# Shaping a nanobody against a Chitinophaga TIGR02453 family protein

The target is a TIGR02453 family protein from Chitinophaga, possibly just one domain of it: MEIISLTAEEQALVVNADWLYLKNNVLQKVMALMGQLQRALETHPGTKIFPFPEHTLQAGGKISRGERYKELPYIILDYPRFFSRHNIFAFRTMFWWGHYFVATLHLAGAEKEKYSDAITSAWQQLAEHQFQVYLQEDPWHHDLENGNYKLISAIPVLEFKQLIARRSFIKLAKPYSFEEWGKIVPEVVRDYALLLQVLVNTD

The starting binder is a nanobody: QVQLQESGGGLVQPGGSLRLSCAASGSTFSDLNLGWYRQPPGKQREWVATITEDLYESYADSVKGRFAISRDNAKNTVYLQMNDLKPEDTAVYYCNAWDLSDDSWGQGTQVTVSS

The predicted pose of the binder on its target:
């Protein structure tokens, strides 16, 4: 019979129940924070006037959670959210243990084509506000590392335009540090409103 | 975790078609995103297609218009319909099931496109 043993470090961890209690308390606070964020997004004047895809706001928000995104706990709010077989319009806010909060605007299909010119024209504004753009062909990575995203300020405008034109989707993201915990909700709401303004600009 | 088993690979002529299947065991299948990856001879594994739990489909540029991904949640099965096959589609094809917490991989099925 093979003996399964713990390393000394694993042994020290397995006897430490106090940190698991604290972890659970933190996750409950994040769930509450996501609820506050959803209410703030729902009531924002921009949400009421922006021409979202039909039924987007009626579908409401979705909060998801798990223990192991790249081995670490996470909590996600998707609001507003519109997913169909070929189209996406979604605003995602993710808490990722040990890393950051990140807000992501995800457009795919007809929604991506509808707003591509507005986003391309907003290159300077997006760059000045420290937005990042997604680089991979596979759209389903959520972390900012490993070559998945690049600061728009680090991308020449012609290269940015080519990237947007080449893909059937766009993802724009911005992280929020845990050091600014008390400001996360208002900052995400501010950046959400900025993104909606970018999208309605038609030049 | 979910256990994945691919089938339907084989030898096919250029221009031909194959349908890959991937059967999953697990009660959470409908909550998972599903995908196909492939590893051509001597190359790294590359993404082919994804179908999300919300039924959103996405495809790599190299297969768009030729391949179709679908899922049958009642049978816990994901499919890849491959049409107009080309020699460069030759690879081991892997089924993948994932959410933000976990990903699971099948053992692979060989597809060879050769005259």
């Amino acid at each position: 019979m093979e003996i399964i043993s713990l390393t000394a470090e694993e042994q020290a961890l397995v006897v430490n129940a106090d940190w698991l209690y604290l972890k659970n308390n933190v996750l409950q606070k994040v769930m509450a924070l996501m609820g506050q964020l959803q209410r703030a997004l729902e009531t924002h004047p921009g949400t009421k006037i922006f021409p979202f895809p039909e039924h987007t706001l009626q579908a409401g928000g979705k909060i998801s959670r798990g223990e192991r995104y790249k081995e670490l706990p996470y909590i996600i709010l998707d609001y507003p959210r519109f997913f169909s077989r070929h189209n996406i319009f979604a605003f995602r806010t993710m808490f990722w243990w040990g890393h950051y909060f990140v807000a992501t605007l995800h457009l795919a299909g007809a929604e991506k084509e509808k707003y591509s010119d507005a986003i391309t024209s907003a290159w300077q504004q997006l760059a000045e506000h420290q937005f990042q753009v997604y680089l991979q062909e596979d759209p389903w990575h959520h972390d900012l590392e490993n070559g998945n995203y690049k600061l728009i300020s680090a991308i020449p405008v012609l290269e940015f335009k080519q990237l947007i034109a080449r893909r059937s989707f766009i993802k724009l993201a911005k992280p929020y540090s845990f050091e600014e915990w008390g400001k996360i909700v208002p900052e995400v709401v501010r950046d959400y409103a900025l993104l909606l303004q970018v999208l309605v600009n038609t030049d | 975790q979910v256990q994945l088993q691919e089938s339907g690979g084989g030898l096919v002529q250029p221009g031909g078609s194959l349908r890959l299947s991937c059967a999953a065991s697990g009660s959470t299948f409908s909550d998972l995103n599903l995908g196909w990856y492939r590893q051509p001879p001597g190359k790294q594994r590359e993404w082919v297609a994804t179908i999300t739990e919300d039924l959103y489909e996405s495809y790599a540029d190299s297969v768009k218009g030729r391949f179709a991904i679908s899922r049958d949640n009642a049978k816990n099965t994901v499919y890849l319909q491959m049409n107009d096959l080309k020699p460069e589609d030759t690879a081991v094809y892997y089924c993948n099931a994932w959410d933000l917490s976990d990903d699971s991989w099948g053992q692979g099925t060989q597809v060879t496109v050769s005259s």

All structures and binding changes here come from computation, not experiment. Residues are numbered sequentially along each chain, without an antibody numbering scheme.

The nanobody sits mainly against target loops. Its Thr50 and Thr52 in CDR2 and Trp98 in CDR3 gather around target Trp140, while framework Tyr37 and Trp47 meet the adjoining stretch, Glu137 to Pro139. In CDR2, Glu53, Asp54 and Glu57 form salt bridges with target Lys62, Arg81 and Arg85, respectively. In CDR3, Leu100 rests against target Tyr69, Tyr74, Ile76 and His142, and Asp102 pairs with target Arg68.

Each candidate is compared with the parent sequence, the best design so far. All mutations are in the binder.

## 1. Y56T

Y56T is expected to enhance affinity. Binder Tyr56 spreads across target His86, Asn87, Ile88, Ala108 and Trp140. Threonine keeps only Ile88 but adds a hydrogen bond to the target's Ser84 backbone. Binder Glu57 and Ser58 also gain contact with target His86 and Pro139, respectively, suggesting that a smaller residue lets CDR2 settle closer. Y56T enters the parent sequence.

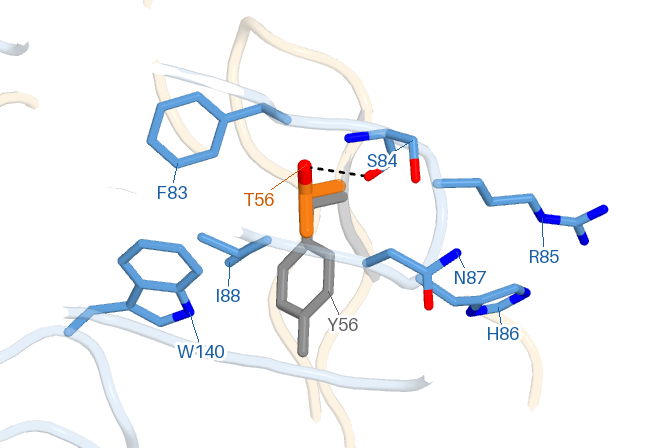
Y56T near target Ser84, His86, Ile88 and Trp140, with the old side chain gray, the new one orange and target residues blue. Throughout, dashed lines are the polar contacts of just the one model drawn; the discussion ignores those that don't recur across predictions.

## 2. L55W, E57D, L100T

Together, L55W, E57D and L100T are predicted to be strongly deleterious. The candidate cannot be placed reliably, so its contacts are unknown. The shorter aspartate might strain the salt bridge to target Arg85, and threonine might underfill the site beside target Tyr74, but neither effect is isolated.

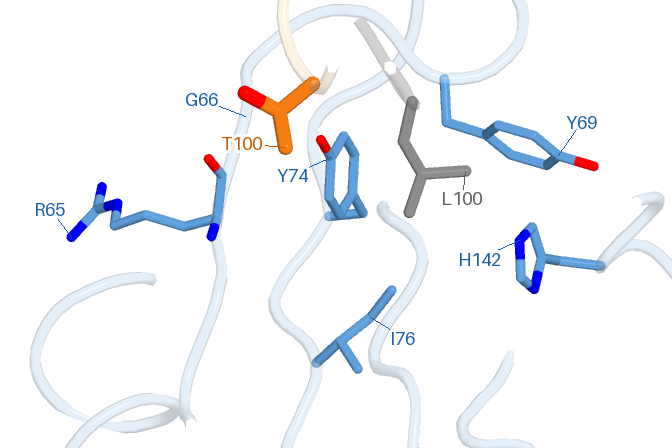
L100T, overlaid on the earlier design's pose, near target Tyr69, Tyr74, Ile76 and His142.

## 3. S101N

With S101N, predicted binding is greatly reduced. Binder Ser101 hydrogen-bonds to the backbone of target Glu67 and Arg68, whereas the asparagine version has no dependable binding mode. Its amide may suit that backbone poorly.

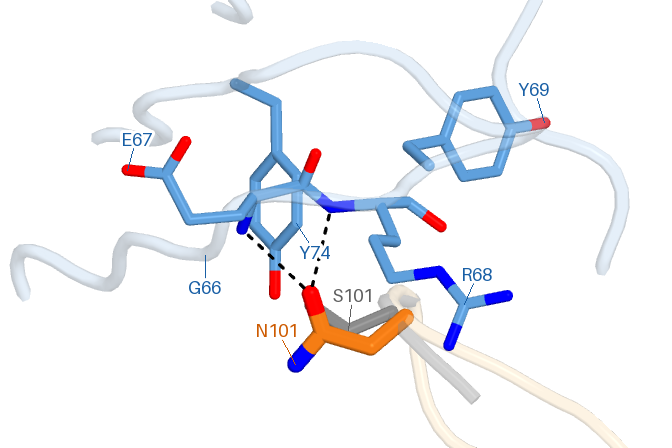
S101N beside target Glu67, Arg68 and Tyr74.

## 4. L55W

L55W alone is predicted to be neutral. Leucine and tryptophan both merely graze target Ser84 and Arg85, so there appears to be room for bulk but nothing for it to grip. This points to the other mutations as the likelier trouble in candidate 2. The parent sequence keeps Leu55.

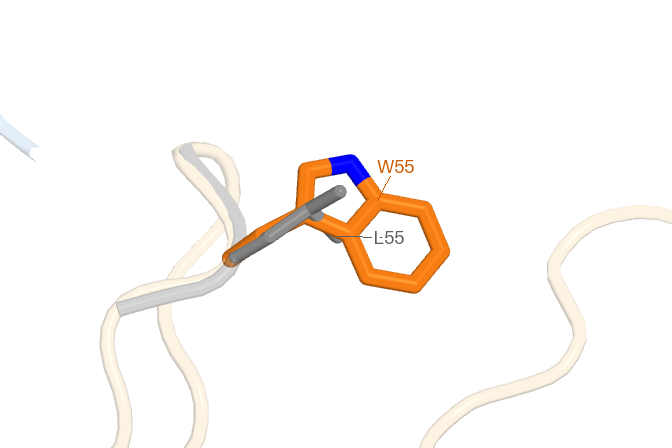
L55W, with no target residue close enough to draw.

## 5. L55G

L55G is computed to be highly unfavorable. Glycine only brushes target Arg85, and neighboring binder Asp54 loses contact with target Phe83. Since position 55 contributes little directly, the likely cost is a more flexible CDR2 backbone.

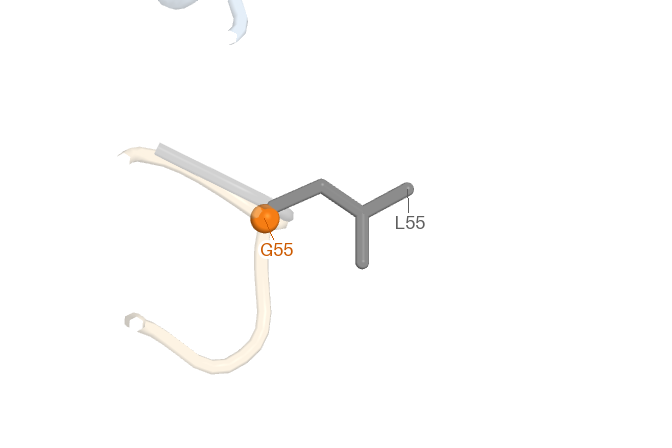
L55G, with no target residue within drawing range.

## 6. L55Q, S101D

The pair L55Q and S101D is predicted to be beneficial. Binder Gln55 remains peripheral. Binder Asp101 keeps the hydrogen bonds to the target's Glu67 and Arg68 backbone, adds one to Tyr74 and lies against Gly66. A carboxylate accepts hydrogen bonds well and should suit the positive surroundings of Arg68, although its contribution is not tested alone. Both mutations are carried forward.

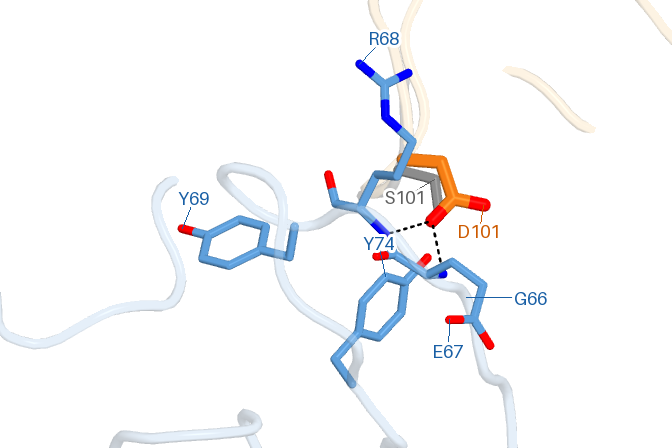
S101D among target Gly66, Glu67, Arg68 and Tyr74.

## 7. D54L, T56R, L100Y

Combining D54L, T56R and L100Y is expected to reduce affinity sharply. No trustworthy complex emerges. Leucine cannot maintain binder Asp54's salt bridge to target Arg81, and positions 56 and 100 both become bulkier. Any of these could be responsible.

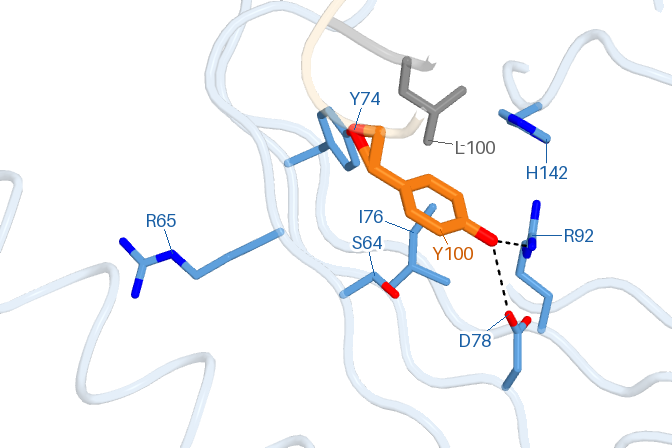
L100Y near target Tyr74, Ile76, Arg92 and His142.

## 8. L100I

L100I is predicted to be very harmful. Binder Leu100 currently contacts target Tyr69, Tyr74 and His142. Isoleucine trades His142 for Ile76, and binder Asp101 loses its packing against target Arg68. Both side chains are the same size, so branching next to the backbone is the probable problem.

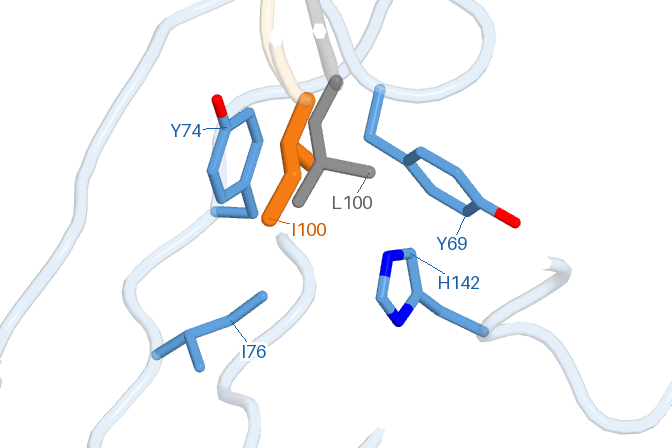
L100I among target Tyr69, Tyr74, Ile76 and His142.

## 9. T52S

After T52S, predicted binding is much reduced. Serine still touches target Trp140, so the contacts do not explain the drop. Threonine's methyl group may provide a snugger fit or steady the loop.

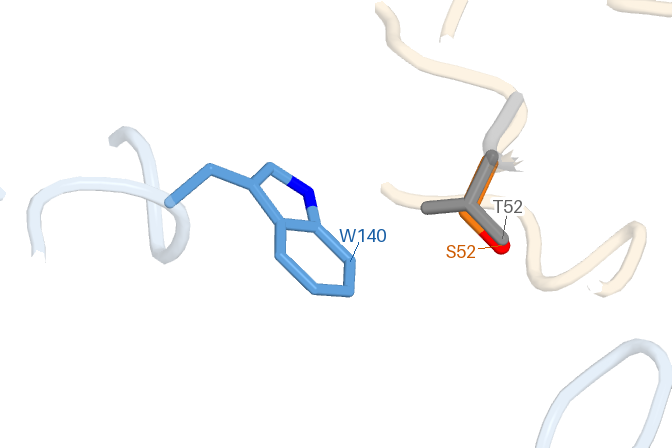
T52S next to target Trp140.

## 10. T50R, T56H, L100R

T50R, T56H and L100R are jointly computed to be very unfavorable. The binder's placement becomes uncertain. Larger polar side chains replace residues lying against target Trp140, Ile88 and Tyr74, so crowding or buried charge is plausible, with no single culprit identifiable.

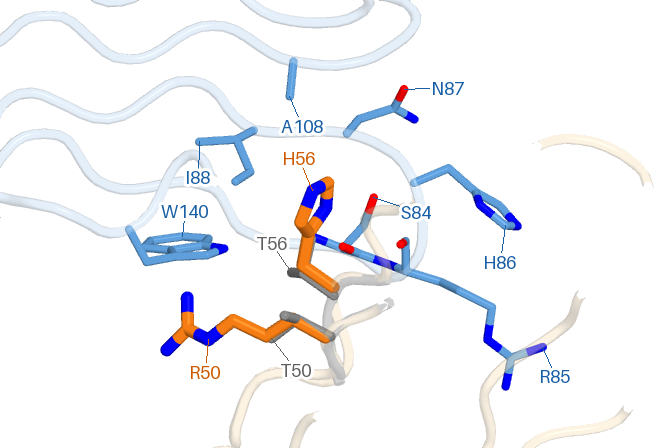
T56H and T50R near target Ser84, His86, Ile88 and Trp140.

## 11. L100Y, D101T

L100Y with D101T is predicted to be highly deleterious. Binder Tyr100 gains hydrogen bonds to target Arg92 and His142 but leaves Tyr69. Binder Thr101 loses the aspartate's hydrogen bonds, and binder Trp98 comes away from target Trp140. The new bonds apparently cannot offset a loosened CDR3.

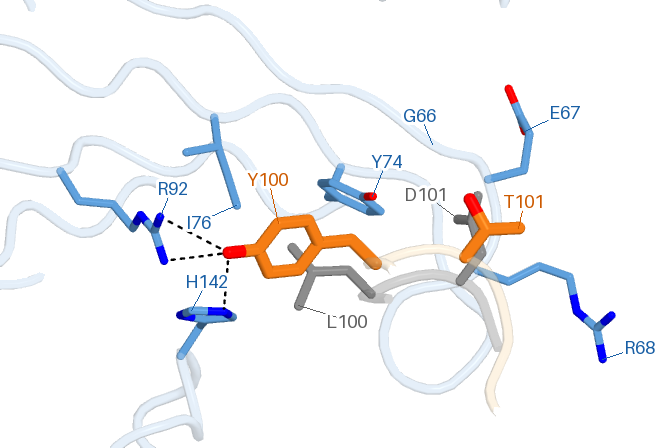
L100Y and D101T near target Arg68, Tyr74, Arg92 and His142.

## 12. T56Y, D101S

T56Y and D101S, both returns to starting residues, are expected to reduce affinity substantially. Binder Tyr56 regains its broad footprint, but the hydrogen bond to target Ser84 disappears, as does binder Ser58's contact with target Pro139. Binder Ser101 only skims the target's Arg68 loop. A broader footprint evidently need not mean a better fit.

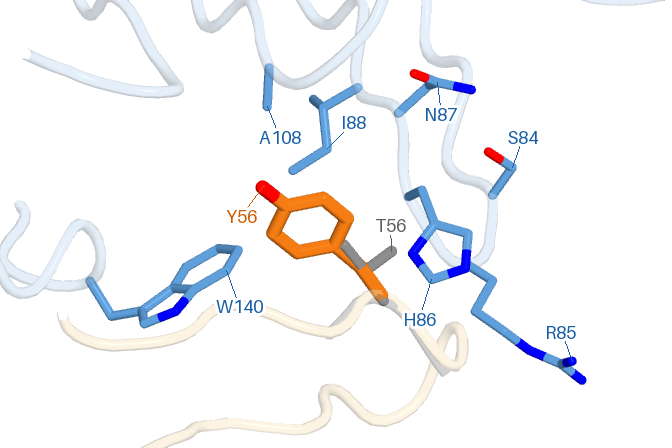
T56Y near target Ser84, His86, Ile88 and Trp140.

## 13. L100M

L100M is predicted to be helpful. Methionine retains target Tyr69, Tyr74 and His142 while also reaching Ile76, though binder Asp101 slips off target Gly66. A flexible, unbranched hydrophobic chain probably follows this aromatic pocket better than leucine or isoleucine. Met100 joins the parent sequence.

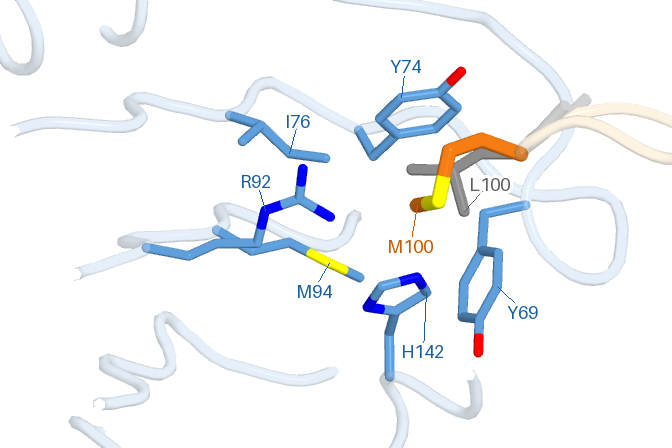
L100M among target Tyr69, Tyr74, Ile76, Met94 and His142.

## 14. M100Q, D102N

With M100Q and D102N, predicted binding is severely reduced. Binder Gln100 shifts toward target Arg65 and Gly66, keeping only Tyr74 from the pocket. Binder Asn102 loses the salt bridge to target Arg68, and binder Asp101 lets go of Arg68 and Tyr74. Both replacements roughly preserve size, suggesting that hydrophobicity, charge or both matter here.

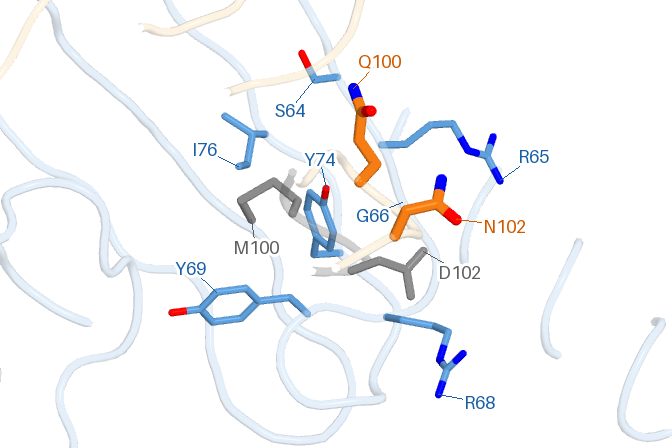
M100Q and D102N near target Arg65, Gly66, Arg68 and Tyr74.

## 15. T52R, E53K, T56V

T52R, E53K and T56V together are computed to be favorable. Binder Arg52 keeps target Trp140 and adds Phe83, despite approaching the positive Arg92. Binder Val56 gives up the hydrogen bond to target Ser84 but nestles against Phe83, Ile88 and Trp140. Binder Lys53 makes no lasting contact, where glutamate had only a marginal one with target Lys62. Better coverage of the aromatic rings is a plausible explanation, though credit cannot be divided. All three are kept.

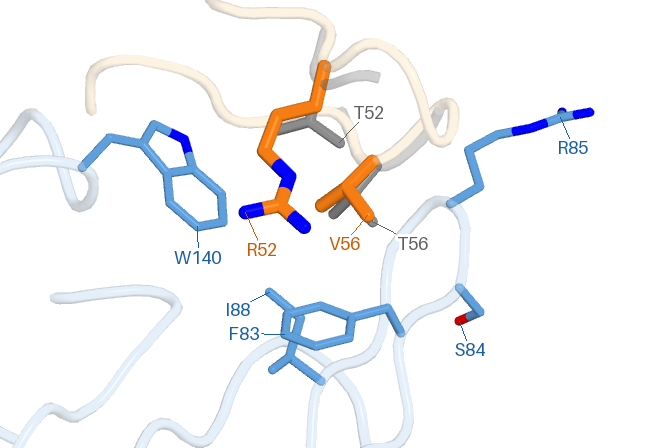
T56V and T52R beside target Phe83, Ile88 and Trp140.

## 16. R52M, E57N

R52M plus E57N is predicted to be severely harmful. The resulting pose is too uncertain to interpret. Asparagine cannot reproduce binder Glu57's salt bridge to target Arg85, and methionine lacks the flat, charged tip that arginine can lay against aromatic rings. Either loss could matter.

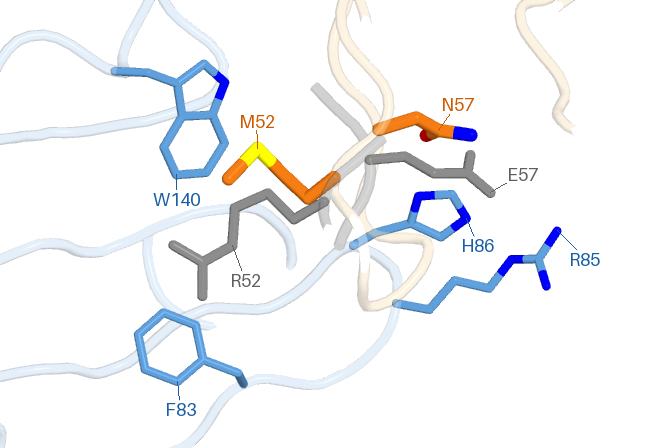
E57N and R52M near target Phe83, Arg85, His86 and Trp140.

## The resulting design

Candidate 15 is the best overall, carrying T52R, E53K, L55Q, Y56V, L100M and S101D. Its interface is modelled with confidence, and its predicted binding is greatly improved over the start.

Final sequence: QVQLQESGGGLVQPGGSLRLSCAASGSTFSDLNLGWYRQPPGKQREWVATIRKDQVESYADSVKGRFAISRDNAKNTVYLQMNDLKPEDTAVYYCNAWDMDDDSWGQGTQVTVSS

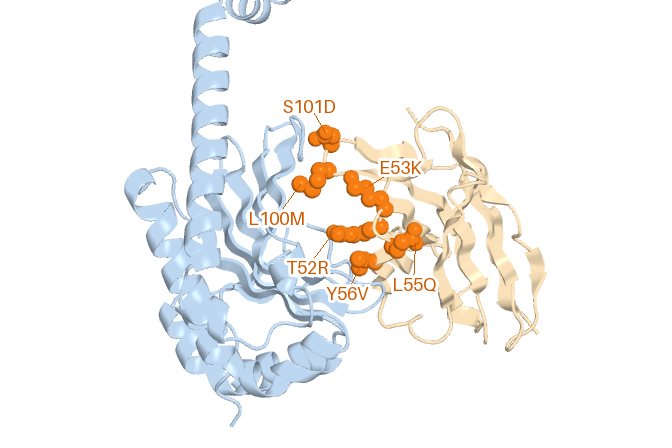
The whole final complex, with the target pale blue, the binder pale orange and side chains that differ from the start as orange spheres.

## What this target wants

The predictions favor enclosing target Trp140 with binder Thr50, Arg52, Val56, Ser58 and Trp98, while framework Tyr37, Trp47 and Asp61 hold the stretch from target Glu137 to Pro139. Binder position 56 does best with a compact, branched side chain, threonine or valine, beside target Ile88. At binder position 100, methionine is preferred, reaching target Tyr69, Tyr74, Ile76, Met94 and His142.

Acidic residues suit the arginine-bearing loops: binder Glu57 at target Arg85, and binder Asp101 and Asp102 at target Arg68. Binder position 55 is peripheral and accepts varied side chains.

The predictions argue against serine at binder position 52, glycine at 55, tyrosine at 56, isoleucine at 100 and asparagine at 101. Other bulky residues at 56, polar residues at 100, and removal of the acids at 54, 57 or 102 also look risky, although these appear only in combination with other mutations.